# A nanobody against an Nlp family regulator, substitution by substitution

The target was an Nlp family transcriptional regulator from Magnetovibrionaceae, or possibly one domain of it. The site combined helical surface and neighboring loops near the N-terminus with a stretch from the middle of the chain.

Target sequence: MAKQKDTHWWDVKAALGKKGISLSEVALRHGVSTAAIAKIKRVPNARLQSAIAEVLGAAPQDIWPSRYYVSSGRPVRPSTWLRKNNRTMRRAHVKKSEAA

Starting nanobody (VHH): QVQLVESGGSLVQPGGSLRLSCAASGRTSSIYIMGWFRQAPGKEREFVAAINWSSGSTNYADSAKGRFTLSRDNTKNTVYLQMNSLKPDDTAVYYCAALTINILANDEDLYDYWGQGTQVTVSS

Co-folded model of the target and the binder:
């Protein structure tokens, strides 16, 4: 069985948009800042991932499979996940500093 | 762009079984999720089951768990809903739906394409 890739952040936002619900609205419902929920794009947060998934009627493991252990369904610790995935993001970092 | 055609709906007795089919055509490469919804007379349409086209992962409504099985045939662009232990409460028009975003979702608002439906009647 092929391992499913994480849903692209823009597709997550598009799905929320189809329901007429913004990231700010999810943030408000859960007592966090908009910046905190936007950080999910780059940094795992199991609580906020579950909040988004609930709105979409999906399991967070189906949206971000890389952020959960397959066998237990438990969230991968953010530090562990960042270590494994942050290396591929370092090349794109140069482009972002130019776009400022 | 995508057409969905359901088939297999019929009249069955309580406790019986039925297999629904949904064939997709057109730009099927855009499909990530295939789902089934149903609408009984006088009720709102409700989620039944969905399957991720590539991974085979499934999402079932509580009312379907243990009785219904969703499967796919990638070579025929077709999904099947095997319904066992049917009850009068399962009487509904069953709709196939397709989602072009990779989220295995139970919310009908996310689904982009819909079939015309197939009638399932479970008579007591």
């Amino acid at each position: 069985m092929a391992k499913q890739k994480d849903t692209h952040w823009w597709d997550v936002k598009a799905a929320l948009g189809k329901k007429g619900i913004s990231l700010s609205e999810v943030a408000l419902r859960h007592g966090v800042s908009t910046a905190a929920i936007a950080k999910i794009k780059r940094v795992p947060n199991a609580r906020l991932q579950s909040a988004i998934a609930e709105v979409l009627g999906a399991a967070p493991q189906d949206i971000w499979p890389s952020r959960y252990y397959v066998s237990s369904g438990r969230p991968v610790r953010p530090s562990t996940w960042l270590r494994k995935n942050n290396r591929t993001m370092r090349r794109a970092h140069v482009k972002k500093s130019e776009a400022a | 762009q995508v057409q969905l055609v359901e088939s297999g709906g019929s009249l069955v007795q309580p406790g019986g079984s039925l297999r629904l089919s949904c064939a997709a055509s057109g730009r099927t490469s855009s499909i990530y999720i295939m789902g089934w919804f149903r609408q009984a007379p006088g009720k709102e349409r409700e989620f039944v089951a969905a399957i991720n086209w590539s991974s085979g992962s499934t999402n079932y409504a509580d009312s379907a768990k243990g009785r219904f099985t969703l499967s796919r045939d990638n070579t025929k662009n077709t999904v099947y809903l095997q319904m066992n232990s049917l009850k009068p409460d399962d009487t509904a028009v069953y709709y196939c739906a397709a989602l072009t975003i990779n989220i295995l979702a139970n919310d009908e608002d996310l689904y982009d394409y819909w079939g015309q439906g197939t009638q399932v009647t479970v008579s007591s």

All structures and outcomes here were model predictions, with nothing measured at the bench. Residues are numbered sequentially along each chain, without an antibody numbering scheme.

The starting nanobody engaged mainly through CDR3, reaching the target's Thr7, the helix running through Asp11, Ala15, Lys18 and Lys19, and the region from Gly57 to Ile63. Each mutant was built on the best design so far, called the reference, and compared with it.

## 1. I101V/N102T/D107Y

Taken together, I101V/N102T/D107Y appeared to strongly disfavor predicted binding. In CDR3, Ile101 had rested against the target's Asp11 and Lys18, Asn102 had made a backbone hydrogen bond to Thr7, and Asp107 had formed a salt bridge with Lys19. Tyrosine could not replace that charge, but the mutant had no reliable pose from which to assign blame.

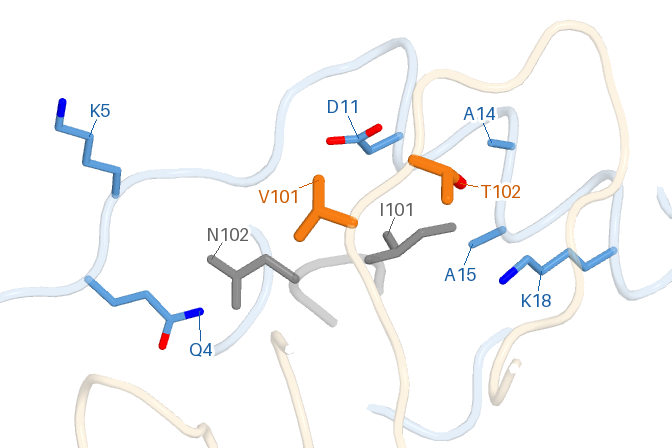
I101V/N102T overlaid on the earlier pose near the target's Asp11 and Lys18, with old side chains gray, new ones orange and target residues blue. In every panel, a dashed line is a polar contact in that particular model; the text follows the consensus of the predictions, so the two can differ.

## 2. N102T/N106L

N102T/N106L was flagged for a large predicted affinity loss. The binder's Asn106 had hydrogen-bonded to the target's Gly57 backbone through both main chain and side chain. Leucine has no polar group for that job, and a branched threonine at 102 may have strained the loop, but no convincing complex emerged to test either idea.

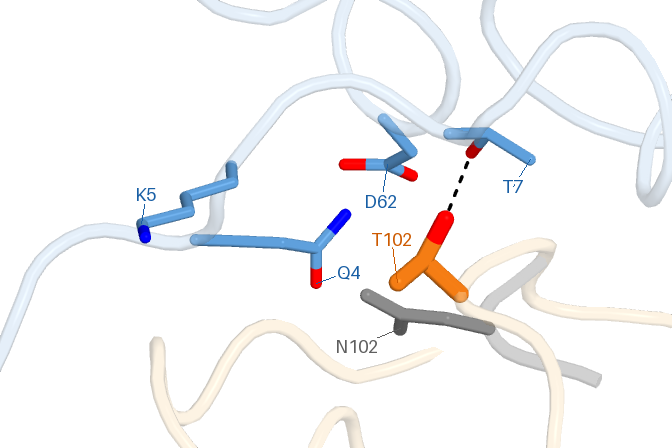
N102T near the target's Gln4, Lys5 and Thr7.

## 3. D107V

With D107V in place, the nanobody was predicted to bind more tightly. Valine gave up the salt bridge to the target's Lys19 but still lay against that residue and also reached Leu56. Nonpolar contact with the leucine and the lysine's aliphatic stem presumably repaid the lost charge. This mutant became the reference.

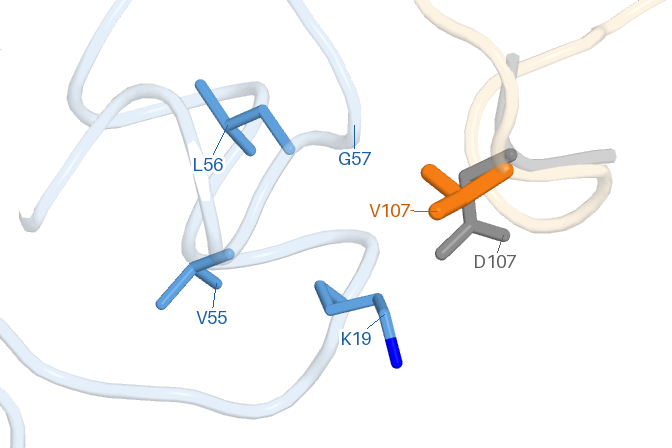
D107V beside the target's Lys19 and Leu56.

## 4. N52Y/I103W

Checked in silico, N52Y/I103W looked like a major downgrade. Asn52 in CDR2 had only grazed the target's Gln4, whereas Ile103 in CDR3 had nestled against Thr7, Leu56 and Ile63. Tryptophan may have overfilled that space, although the pose was too uncertain to clear the tyrosine.

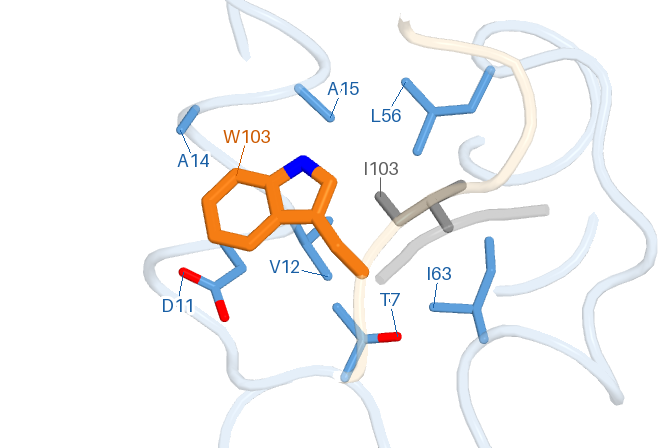
I103W among the target's Thr7, Leu56 and Ile63.

## 5. I101V/L104R

As a pair, I101V/L104R appeared to weaken modelled binding sharply. The binder's Ile101 had covered the target's Asp11, Ala14, Ala15 and Lys18, and Leu104 had leaned on Asp62. Arginine might in principle pair with that aspartate, but the mutant could not be placed with confidence.

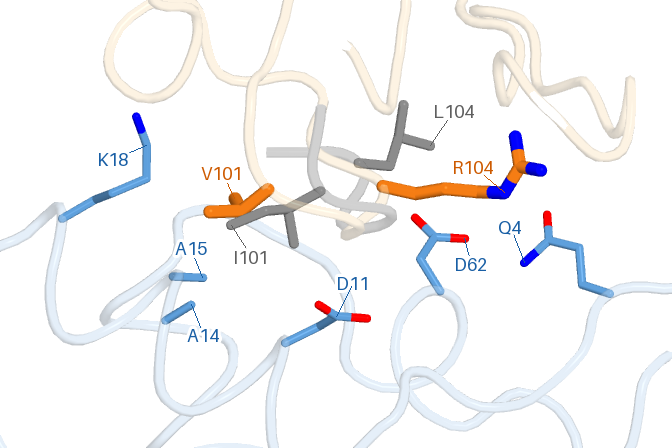
I101V/L104R with the target's Asp11, Lys18 and Asp62.

## 6. A105T/D112N

A105T/D112N registered as a probable no-op for predicted affinity. Threonine turned a glancing CDR3 contact into a hydrogen bond with the target's Leu56 backbone, while Asn112 lost the salt bridge to Lys18. Elsewhere, the binder's Ser57 gained a hydrogen bond to the target's Gln4, but Asn59 and Ile101 lost contacts. Gains and losses may have cancelled, and the reference stayed.

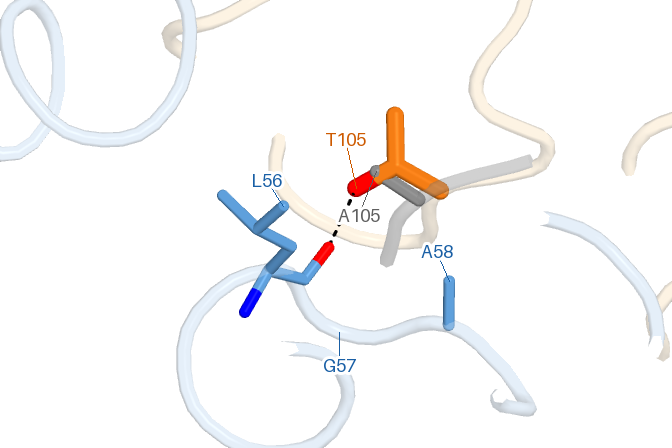
A105T beside the target's Leu56, Gly57 and Ala58.

## 7. I101V/V107I

Carrying I101V/V107I, the nanobody was expected to bind more loosely. Ile107 touched the same target residues as valine had, Lys19 and Leu56. The shorter Val101 kept Asp11 but no longer reached Ala14, Ala15 or Lys18. That retreat seemed the likelier cost, despite a new salt bridge from the binder's Asp109 to Lys19.

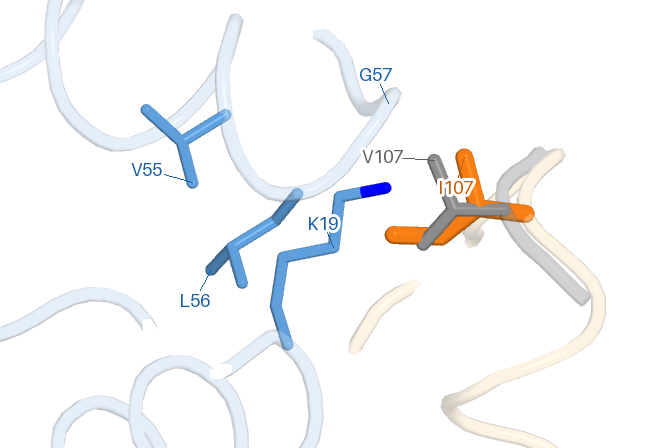
V107I against the target's Lys19 and Leu56.

## 8. N106D

In silico, N106D came out as a severe downgrade. Aspartate kept the main-chain hydrogen bond with the target's Gly57 but lost the side-chain one, and the binder's Leu110 no longer lay against Lys18. A carboxylate cannot donate to a backbone carbonyl, and its charge was probably unwelcome there.

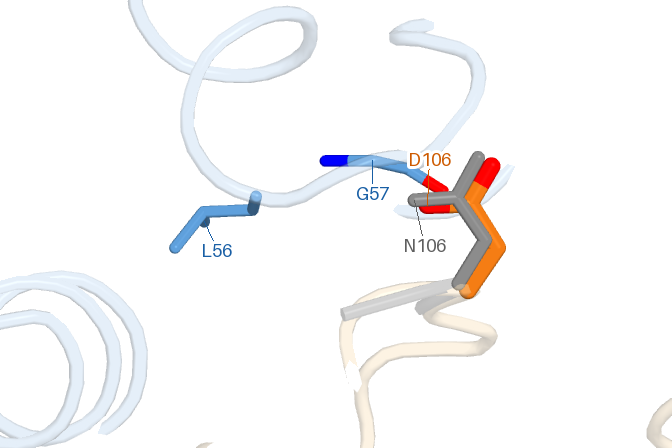
N106D beside the target's Leu56 and Gly57.

## 9. S55V/I103A

Taken together, S55V/I103A weighed heavily against predicted binding, leaving no dependable pose. Ser55 in CDR2 had touched the target's Gln4. Alanine at 103 removed most of the side chain that had met Thr7, Leu56 and Ile63. With the earlier tryptophan, this suggested a preference for medium size, though neither substitution was tested alone.

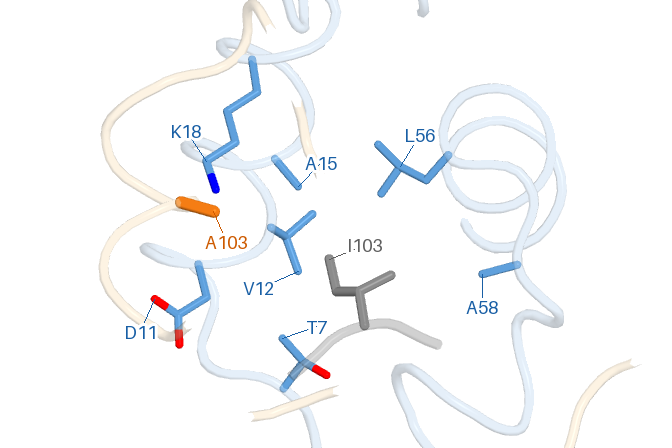
I103A overlaid on the earlier pose near the target's Thr7, Val12 and Leu56.

## 10. I101L/A105T/D109E

I101L/A105T/D109E was flagged for a predicted affinity gain. Leu101 still covered the target's Asp11, Ala14 and Ala15, Thr105 hydrogen-bonded to the Leu56 backbone, and Glu109 left Lys19 to brush Lys18. The binder's Ile103 traded Ile63 for Val12 and Ala15, while Asn59 and the Asn106 side chain lost their bonds to the target's Gly57. The loop may have seated better on the helix, but no single substitution could be credited. All three entered the reference.

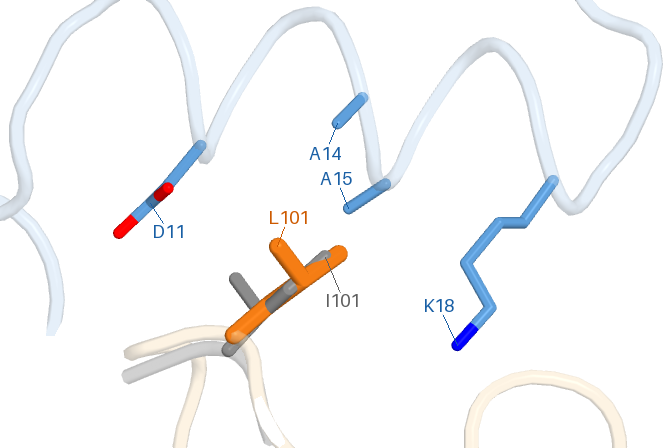
I101L over the target's Asp11, Ala14, Ala15 and Lys18.

## 11. L104P

With L104P introduced, modelled binding became much looser. Proline touched the target's Asp62 just as leucine had, so the contacts did not explain the drop. Its ring restricts the backbone and removes an amide hydrogen, which may have distorted CDR3.

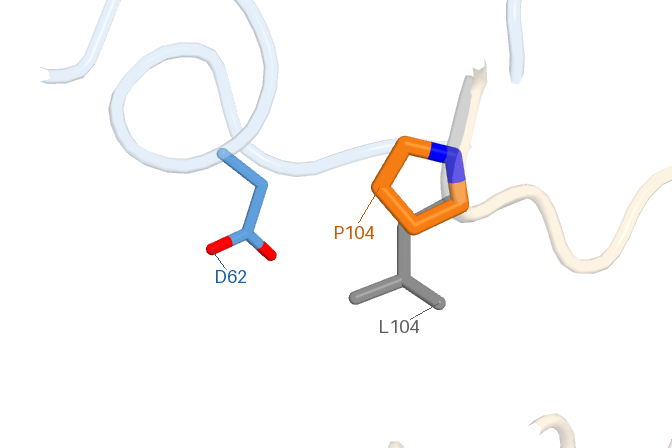
L104P next to the target's Asp62.

## 12. L101G/N106Q/L110Y

Checked computationally, L101G/N106Q/L110Y looked far poorer and gave no trustworthy complex. Glycine removed the side chain covering the target's Ala14 and Ala15, and glutamine lengthened the one at Gly57. Tyrosine added bulk where the binder's Leu110 had fitted among Ala15, Lys18 and Lys19. Any of these could have been responsible.

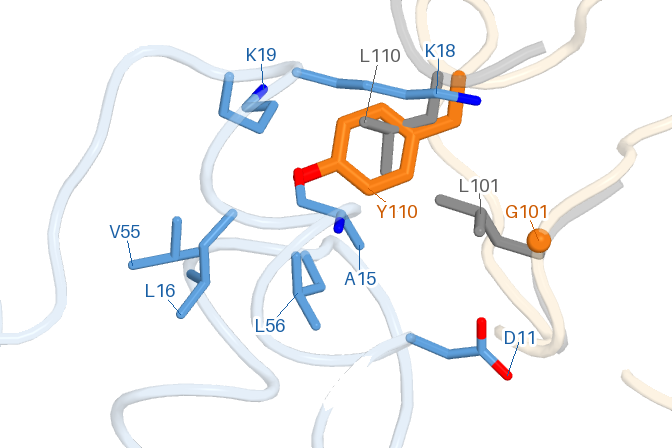
L110Y and L101G near the target's Asp11, Ala15, Lys18 and Lys19.

## 13. Y32K/V107D

In combination, Y32K/V107D appeared to favor predicted binding. Position 32 in CDR1 made no consistent target contact with either side chain. The restored Asp107 formed a salt bridge with the target's Lys19, as did Glu109, while Thr105 gained a hydrogen bond to the Gly57 backbone and Leu110 reached Leu56.

Valine had earlier beaten aspartate at 107, so the preference may have depended on context, with Leu110 now covering the target's Leu56 instead. An indirect effect of Lys32 remained possible. Both substitutions were carried forward.

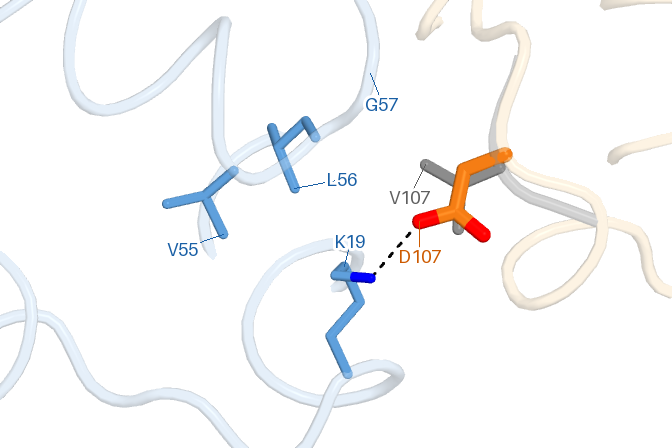
V107D beside the target's Lys19 and Leu56.

## 14. N52H/L101Y

N52H/L101Y drew a flag for a steep loss of computed affinity. Position 52 in CDR2 had no lasting target contact before or after. Tyr101 touched the target's Ala14 and Lys18 but gave up Asp11 and Ala15, suggesting that the ring could not settle where leucine had.

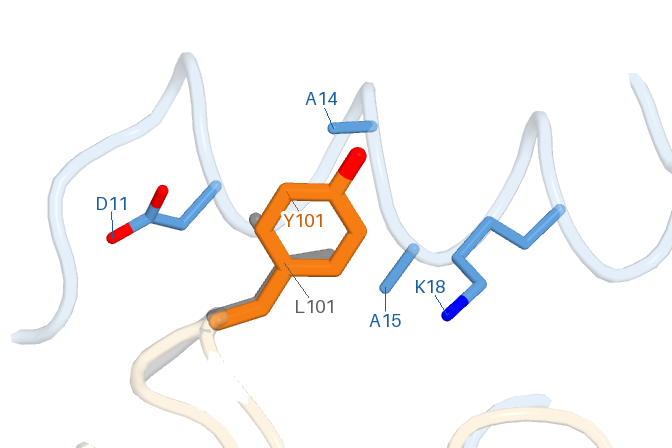
L101Y near the target's Asp11, Ala14, Ala15 and Lys18.

## 15. L104D/L110S/D112G

Once L104D/L110S/D112G was made, the nanobody was predicted to bind far more weakly, with no well-defined pose. Aspartate at 104 would bring like charge toward the target's Asp62. Serine would forfeit most of Leu110's nonpolar contact with Ala15, Lys18, Lys19 and Leu56, and glycine at 112 could not form a salt bridge with Lys18. These costs could not be separated.

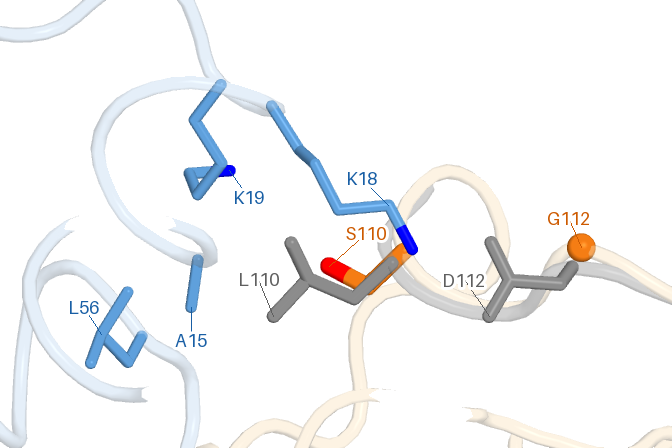
L110S/D112G overlaid on the earlier pose near the target's Ala15, Lys18, Lys19 and Leu56.

## 16. L101W

In silico, L101W proved a large downgrade. Tryptophan lay on the target's Ala14, Ala15 and Lys18 but left Asp11. The binder's Asn102 also lost its backbone hydrogen bond to Asp11, and Ile103 lost Leu56. Tested alone, this substitution supported the inference that a large ring at 101 displaced the adjoining loop.

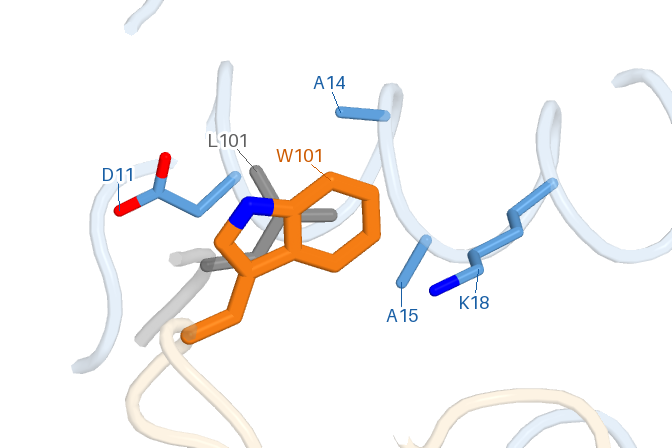
L101W near the target's Asp11, Ala14, Ala15 and Lys18.

## 17. L104I/N106D

Taken together, L104I/N106D appeared to disfavor modelled binding. Ile104 only skimmed the target's Gly57, Ala58 and Asp62, while Asp106 kept the main-chain bond to Gly57. The binder's Asn102 lost Asp11 and Ile103 slipped from Val12 and Ala15 toward Thr7. A new hydrogen bond from the binder's Asn59 to Asp62 apparently did not compensate.

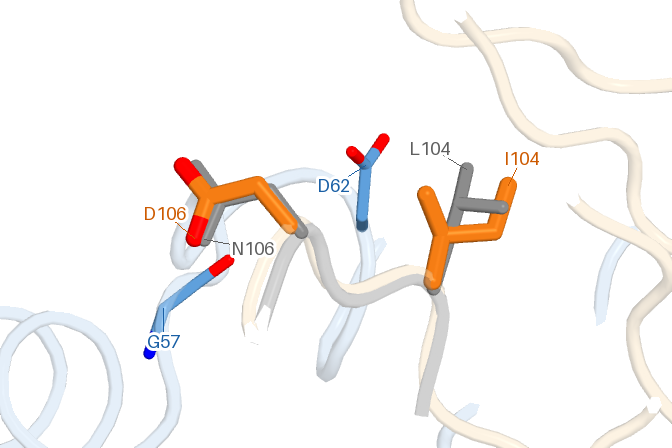
L104I/N106D beside the target's Gly57 and Asp62.

## What the target wanted from a binder

The best design was mutant 13, which differed from the start by Y32K/I101L/A105T/D109E. It was predicted to bind far better, with a confidently modelled interface.

Final sequence: QVQLVESGGSLVQPGGSLRLSCAASGRTSSIKIMGWFRQAPGKEREFVAAINWSSGSTNYADSAKGRFTLSRDNTKNTVYLQMNSLKPDDTAVYYCAALTLNILTNDEELYDYWGQGTQVTVSS

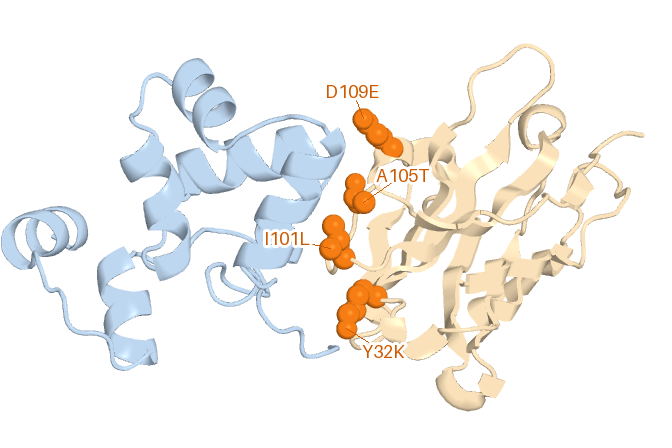
The final complex, with the target pale blue, the binder pale orange and side chains that differ from the start as orange spheres.

The predictions favored medium aliphatic side chains in CDR3: Leu101 over the target's Asp11, Ala14 and Ala15, Ile103 against Val12, Ala15 and Leu56, Leu104 at Asp62, and Leu110 between the lysines and Leu56. They also favored neutral polar residues along the target's Leu56 and Gly57 backbone, namely Thr105 and Asn106. The binder's Asn102 added backbone hydrogen bonds to Thr7 and Asp11, and its CDR2 serines met Gln4.

Acidic residues suited the target's lysines, with Asp107 and Glu109 at Lys19 and Asp112 at Lys18, although valine had also served at 107 and a mutant lacking Asp112 held level. The clearest things to avoid, each predicted to be costly on its own, were tryptophan at 101, proline at 104 and aspartate at 106. Evidence from combined substitutions also argued against shrinking the side chains at 101, 103 and 110, or replacing them with aromatic rings.